Designing a minibinder against a Bdellovibrio lipocalin-like protein

This site asks a binder to cover hydrophobic side chains while satisfying the charges and backbone groups that lie among them. The target is a lipocalin-like domain-containing protein from an unclassified Bdellovibrio, whose strands and loops place aromatic and aliphatic residues beside lysine, arginine and aspartate.

Target sequence: MTKLVLTAFLLITGSVPAFASPITADNIVGRYNVEASYMFQKAYLKFRVLNNQEFEIQRYYKDGHSDPTCQGTFVVTNSFYYDHTGTLSSGGRYFKGVFTCPDDRSKKIDFNIDYKGTQVEELPRGVNVTATTSMVPGAKLKAYVIKLP

Starting binder, 84 residues: SFFSFFFSFDFDNLEEVEEDFEELLKEHPETYKKFKEESSGPLEAAKKFIENFFRNPLGKSAISSSNLEKLAELFVKFLEKKQQ

In silico complex, binder last:
């Protein structure tokens, strides 16, 4: 009695999930670590989105100490972007925030994170994004954003 | 300034700054050439080149001498690596 063993190798072409969840003010709630950089300068940030309107941001240092926590509000706005295939798509793209810090509550600091086509399911693995601030026109900051468990 | 509020000069090795050096040199080749011609050696040229980008409109340098020296040493290593 001869048994034919057929070994089928399924070529893995990179399965793209059928479900796509663009960022929204609701689904971006959570805790994040952010490493931002610009021109030989780095910032290490703890970023906690408390609800669909409010966030906290805190600078921390390599030696483990942290600055006082700053508080802010945000919106997530829709826009167009080119996805990973080069196709024009739309969805939640920008996280636009304004915050103040305890040392000077009169000084408002704005920023705009461009998530492009990032889906919320990618955030726990870490994403590379860019950010801008009106305080330094023309500067494009690089940021690595990772959602914590 | 905005950068001093959340950012610090934080680099330990060439890999952390290599992309910034590439971009600066690509965008400002004539500026580097000028400082290379004005300088007695590669470290002096690197210091002048890097410091040029941290002068505020009032002429004050926004980079400490120790950070400038460290970046300049890394820039010289970057140029040496680029020639390989």
């Amino acid at each position: 009695m001869t048994k034919l063993v057929l070994t089928a190798f399924l070529l893995i072409t990179g399965s793209v999930p059928a479900f796509a969840s663009p960022i929204t003010a609701d689904n971006i709630v959570g805790r994040y670590n952010v490493e931002a950089s610009y021109m030989f300068q780095k910032a290490y940030l703890k970023f906690r989105v408390l609800n669909n309107q409010e966030f906290e941001i805190q600078r921390y240092y390599k030696d483990g100490h942290s600055d006082p926590t700053c508080q802010g509000t945000f919106v997530v706005t829709n826009s167009f972007y080119y996805d990973h295939t080069g196709t024009l798509s739309s969805g939640g793209r920008y996280f636009k925030g304004v915050f103040t810090c305890p040392d000077d509550r009169s000084k408002k600091i704005d920023f705009n994170i461009d998530y492009k086509g990032t889906q919320v399911e990618e955030l726990p693995r870490g994403v590379n994004v860019t950010a801008t601030t009106s305080m330094v026109p023309g500067a494009k900051l690089k940021a690595y954003v990772i959602k914590l468990p | 300034s905005f950068f001093s509020f959340f950012f610090s000069f934080d680099f330990d090795n060439l890999e952390e700054v290599e992309e910034d050096f590439e971009e600066l040199l690509k965008e400002h080749p004539e500026t580097y050439k000028k400082f290379k011609e004005e300088s007695s050696g590669p470290l002096e040229a690197a210091k002048k080149f890097i410091e040029n980008f941290f002068r505020n409109p009032l002429g004050k340098s926004a980079i400490s001498s120790s950070n400038l020296e460290k970046l300049a040493e890394l820039f010289v290593k970057f140029l040496e690596k680029k020639q390989q």

The binder's first helix and following loop present F2, F3, F5, F6, F7 and F9 to the site, while its V17, F21, L24, F54 and L71 gather around target F40. Each trial applies one or more swaps to the incumbent, the best binder so far. All structures and binding outcomes here are computed, not measured.

1. The model says F7D+L71F greatly weakens the interface. In the incumbent, loop residue F7 rests against target A36, S37, Q41, K42, A43 and L141, and L71 in helix 5 meets target F40. The variant has no reliable pose, so the cost cannot be traced to either swap.

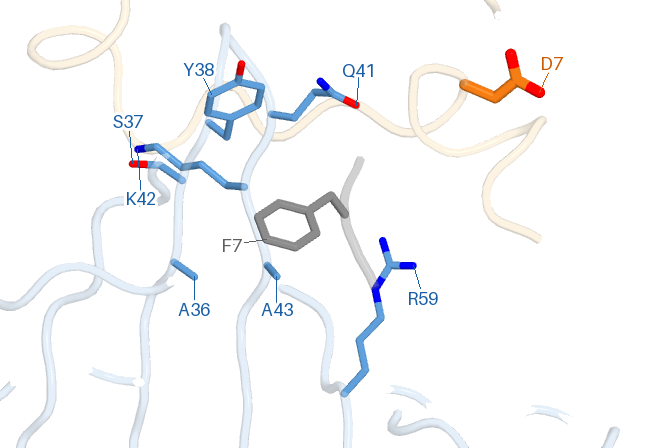
F7D overlaid on the earlier pose near target A36, Q41 and A43, with the old side chain gray, the new one orange and target residues blue. The close-ups each come from a single predicted structure, whose polar contacts are dashed; the discussion ignores those that don't recur across predictions.

2. For E19Y+F21Y, predicted affinity declines sharply. Both positions lie in binder helix 2, where E19 forms a salt bridge with target K142 and F21 touches target F40. Losing the charge or adding a hydroxyl to a hydrophobic cluster could hurt, but no dependable pose emerges to test either idea.

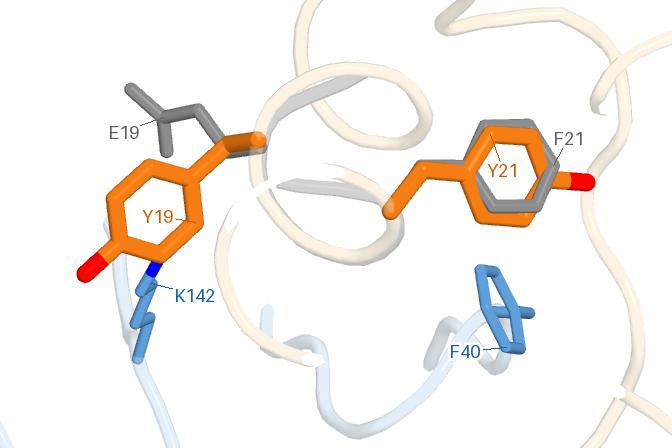
E19Y+F21Y overlaid on the earlier pose, with target F40 and K142.

3. After F6L+F7I, modelled binding deteriorates severely. The incumbent's F6 lies against target L45, R59 and F99, and the variant cannot be placed with confidence. Both replacements are hydrophobic, which suggests that oiliness alone cannot substitute for this pair of rings.

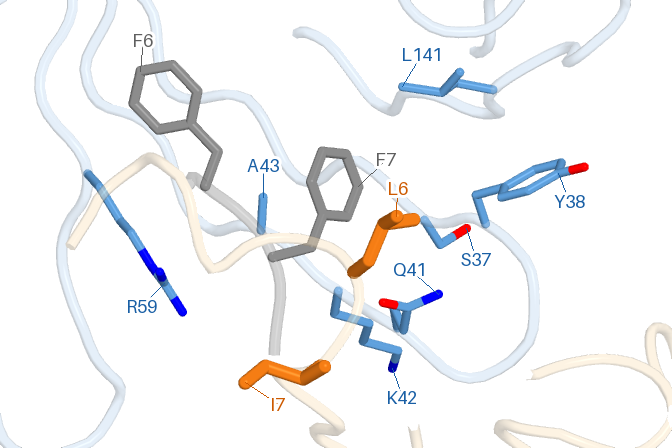
F6L+F7I overlaid on the earlier pose near target A43, R59 and L141.

4. If F6N+F7D is tested, it should come out about level with the incumbent. The pose shifts: binder N6 only grazes target Q41, D7 forms a salt bridge with target R59, and binder F2 leaves target I109, T133 and V136 for L45 and I57. This rearrangement may compensate for the missing rings, but the swaps are not kept.

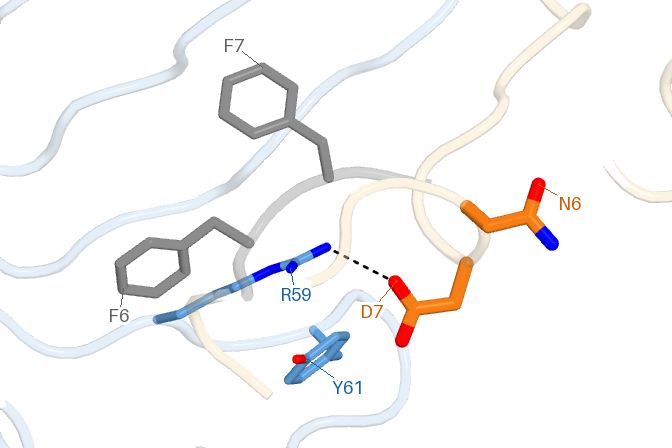
F6N+F7D near target R59 and Y61, with the old binder overlaid on the new pose.

5. The F9Y variant's predicted grip is far looser than before. Binder loop residue F9 sits against target F40 and Q41. Tyrosine adds only a hydroxyl, which may be hard to accommodate there, although the variant's placement is too uncertain to show why.

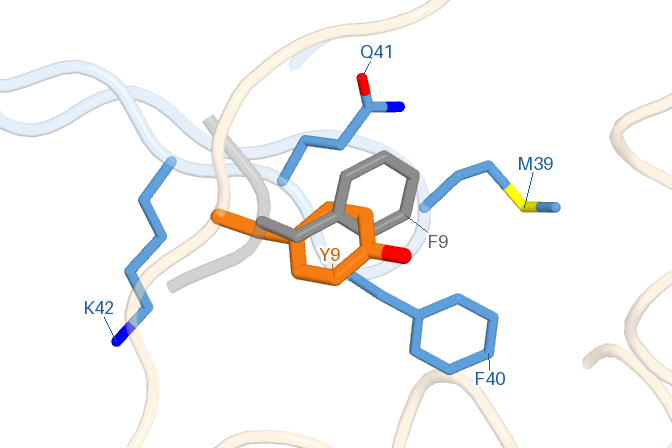
F9Y overlaid on the earlier pose near target F40 and Q41.

6. The model says F7I+F9L weakens the interface severely. Both loop rings that touch target Q41 give way to smaller, branched side chains, and no credible pose results. Lost aromatic surface is a plausible cause.

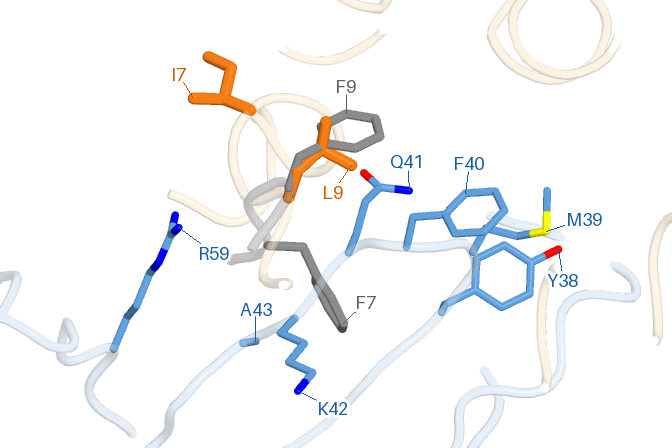
F7I+F9L overlaid on the earlier pose near target F40, Q41 and A43.

7. For F3H+F9E, computed affinity falls steeply. In the incumbent, F3 covers target Y38 and V136, and F9 covers target F40. More polar side chains probably suit these surfaces poorly, but their contacts cannot be reliably assigned.

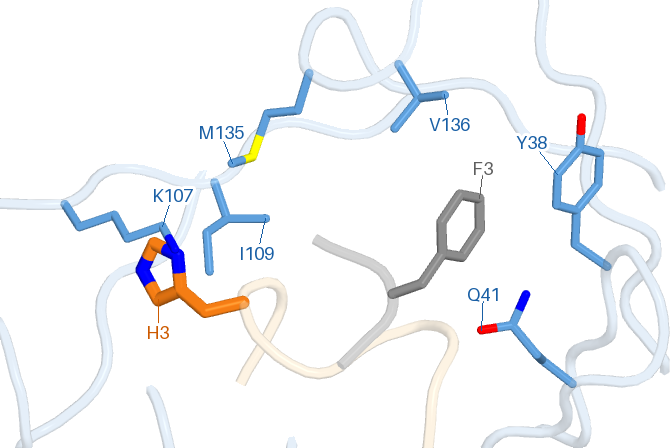
F3H overlaid on the earlier pose near target Y38 and V136.

8. After F2L+S61G, predicted binding improves greatly, and this variant becomes the incumbent. Binder F2 touches target I109, T133, M135, V136 and L141, whereas L2 meets K107, I109 and M135. Binder F3 and F6 now reach target M135, and binder D10 gains a backbone hydrogen bond with target F40. The smaller leucine may let the helix settle differently. Binder loop position 61 makes no steady contact before or after, but glycine could alter the loop's shape, so neither swap earns sole credit.

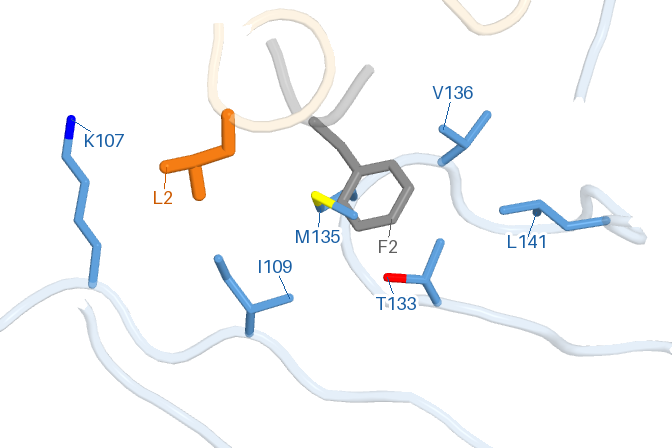
F2L with target K107, I109, M135 and V136.

9. If F6M+D12N is tested, it should fall far behind the incumbent. Binder M6 keeps the backbone hydrogen bond to target R59 but loses the ring's packing against L45, F99 and M135. In the binder loop, neutral N12 gives up a salt bridge with target K62. Either loss could matter.

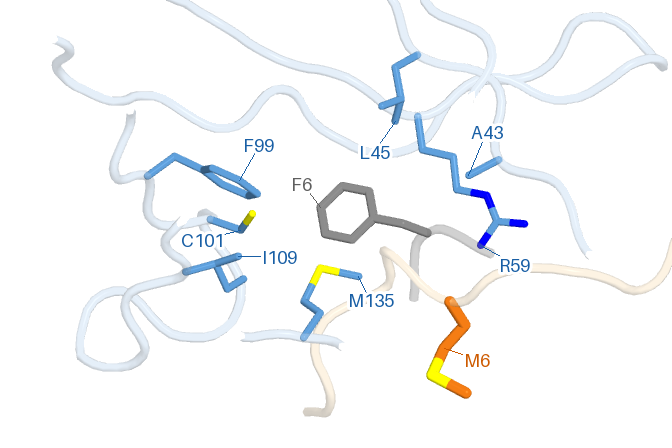
F6M with target L45, R59, F99 and M135.

10. The L71W variant's modelled grip is much looser. Binder L71 belongs to the cluster around target F40, and the bulky indole may overcrowd it. Without a trustworthy pose, this remains an inference.

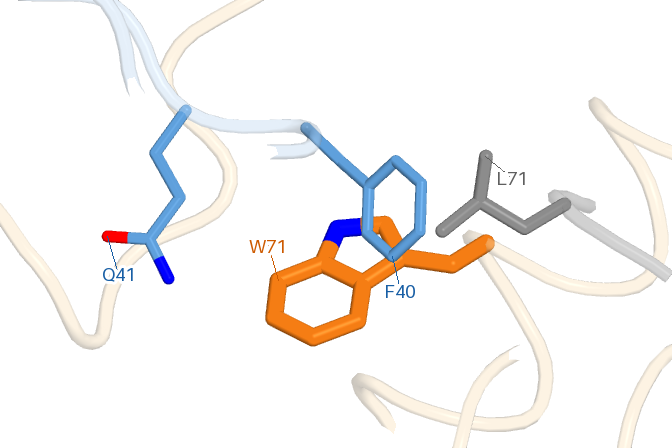
L71W with target F40 and Q41.

11. The model says L24E leaves the interface about as strong as before. This helix 2 position loses its contact with target F40, while binder F53 replaces F54 against that ring. The cluster seems able to adjust, but the swap is not carried forward.

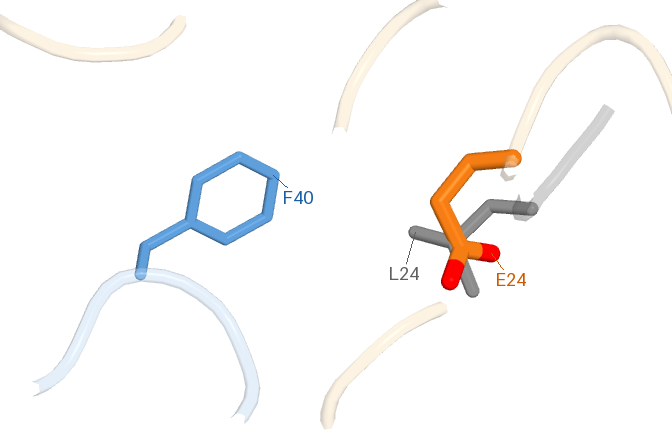
L24E with target F40.

12. For L2V+F7L, predicted affinity drops sharply. The shorter binder V2 retains target K107 but loses I109 and M135. Binder L7 gains target Y38 but loses A36, S37 and L141. Both side chains may be too small to fill their places.

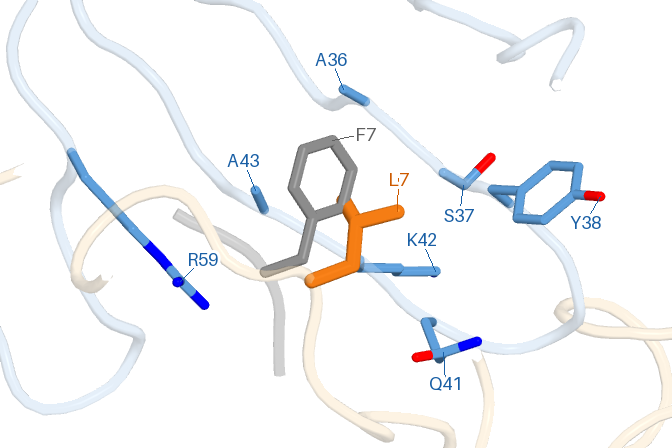
F7L with target A36, S37, Y38 and A43.

13. After P57Q, computed binding improves, and the swap joins the incumbent. In binder helix 4, a proline resting on target V136 becomes a glutamine that hydrogen-bonds to target Y38. The flexible amide plausibly supplies a polar partner that proline cannot. Contacts also change elsewhere, with binder D20 gaining a hydrogen bond to the backbone of target F40, so the benefit may not be purely local.

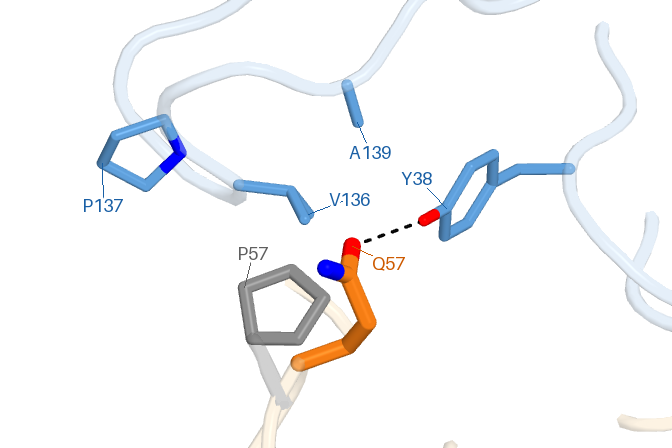
P57Q with target Y38 and V136.

14. If F3W+F9M is tested, it should finish behind the incumbent. Binder W3 keeps the old ring's contacts, reaches target L141 and hydrogen-bonds to target Q41. However, binder M9 loses target F40, and binder D10 loses its backbone bond to that residue. Whatever tryptophan contributes, the added contacts do not rescue the pair.

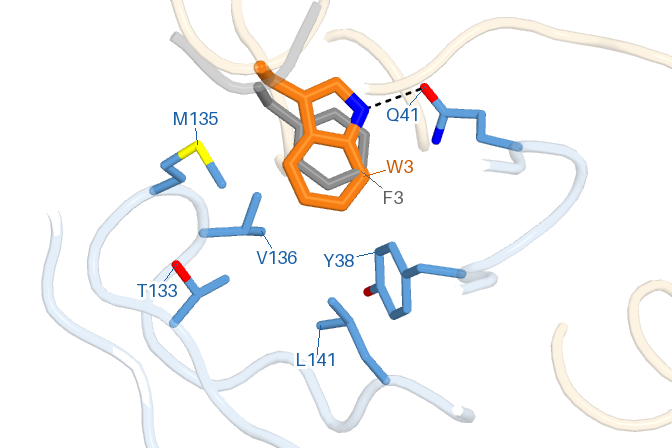
F3W with target Y38, Q41, M135 and L141.

15. The F9M+L58F variant's expected grip is looser than the incumbent's. Here binder M9 still touches target F40 and Q41, while F58 in helix 4 keeps target V136 and adds Y38 and Q41. These contacts do not explain the decline.

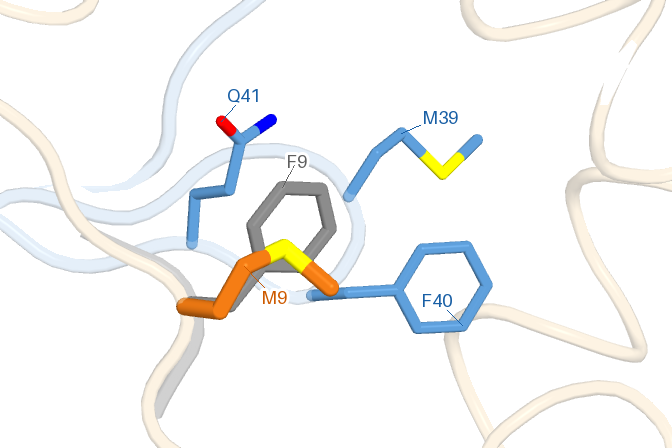
F9M with target M39, F40 and Q41.

16. The model says F9M alone weakens the interface. Binder M9 retains only target Q41, and the backbone bond between binder D10 and target F40 disappears. This swap could therefore account for the two preceding losses. Since trial 15 declines even with the F40 contact intact, a flat, rigid ring may simply fit better than a flexible chain.

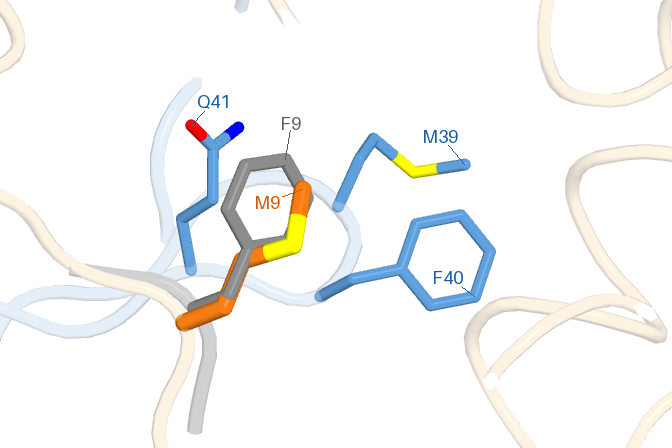
F9M beside target M39, F40 and Q41.

17. For F9Y, now made in the current incumbent, predicted affinity declines. Binder Y9 touches target F40 and Q41 just as phenylalanine does, so the contacts offer no explanation. A cost for taking the hydroxyl away from water would fit both this result and trial 5.

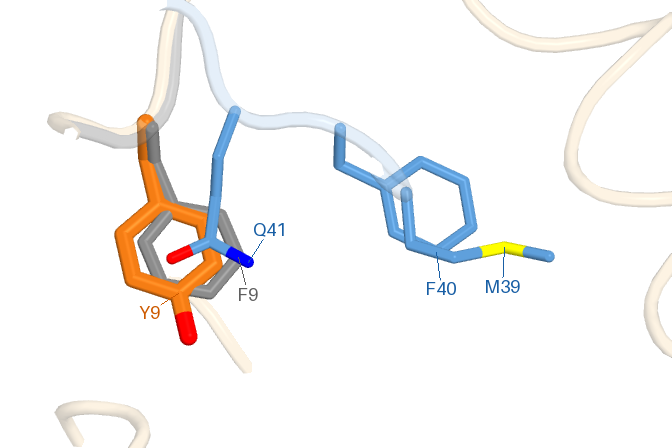
F9Y with target M39, F40 and Q41.

18. After F5R+K70E, modelled binding improves, and both swaps enter the incumbent. In helix 1, binder R5 preserves the backbone hydrogen bond to target R59 and adds a salt bridge with target D103. Binder F6 also gains target I109. The new charge pair is an appealing explanation, since position 70 in binder helix 5 has no steady target contact, but neither swap is tried alone.

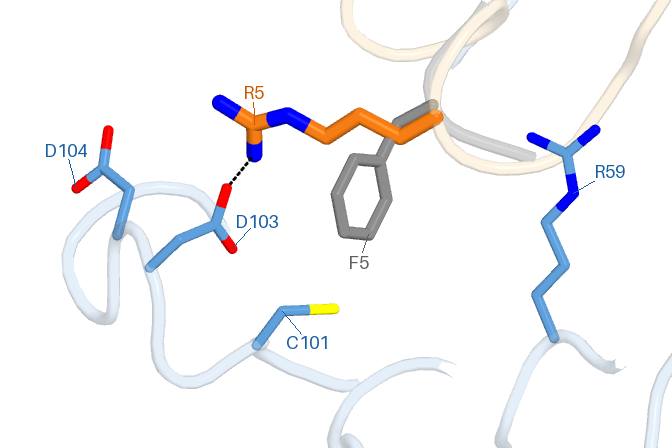
F5R with target R59, C101 and D103.

19. If R5Q+F6Y is tested, it should trail the incumbent. Both binder positions keep their backbone bonds to target R59, but binder S4 loses its own, and neutral Q5 cannot form the salt bridge with target D103. Binder Y6 exchanges target C70 for C101. The lost charge pair may be responsible, although the added hydroxyl could also contribute.

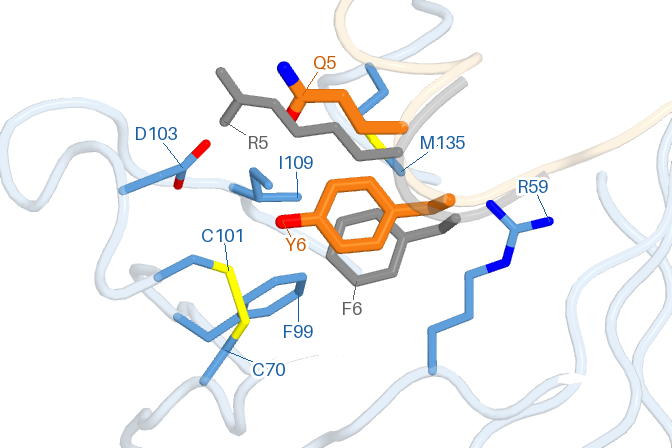
R5Q+F6Y with target R59, C70, F99 and D103.

The best design comes from trial 18 and carries F2L+F5R+P57Q+S61G+K70E. Its interface is modelled with confidence, and it is predicted to bind far better than the starting design.

Final sequence: SLFSRFFSFDFDNLEEVEEDFEELLKEHPETYKKFKEESSGPLEAAKKFIENFFRNQLGKGAISSSNLEELAELFVKFLEKKQQ

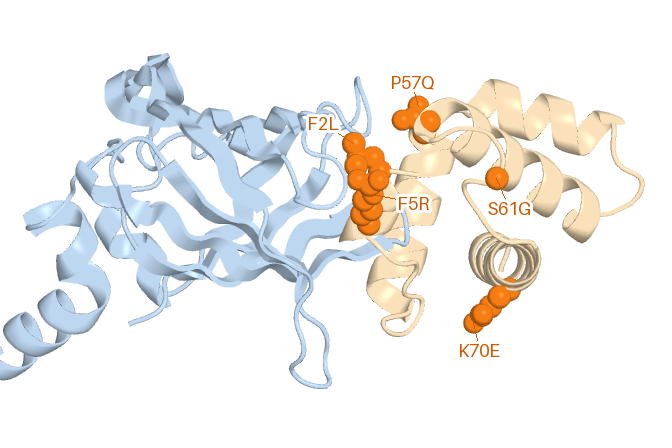
The whole final complex, with the target pale blue, the binder pale orange and side chains that differ from the start as orange spheres.

The predictions favor a binder whose first helix and loop combine aromatic packing with backbone hydrogen bonds. Binder F3 covers target Y38, M135 and V136, binder F6 meets target C70, F99 and I109, and binder F7 lies across the target strands around A36 and A43. The clearest preference is for phenylalanine at binder position 9, against target F40 and Q41. The backbone of binder residues 4 to 6 engages target R59, while binder S8 and D10 pair with the backbones of target K42 and F40. Binder V17, F21, F54 and L71 provide a hydrophobic surround for target F40.

Around this core, the predictions favor glutamine at binder position 57 as a partner for target Y38. They also favor leucine at position 2 against target I109 and M135, and arginine at position 5 facing target D103, although those gains come together with S61G and K70E, respectively. They disfavor tyrosine or methionine at binder position 9 and tryptophan at 71. Replacing binder F6 or F7 is also risky: every pair of swaps that does so is predicted to lose ground, except one that draws level in a shifted pose.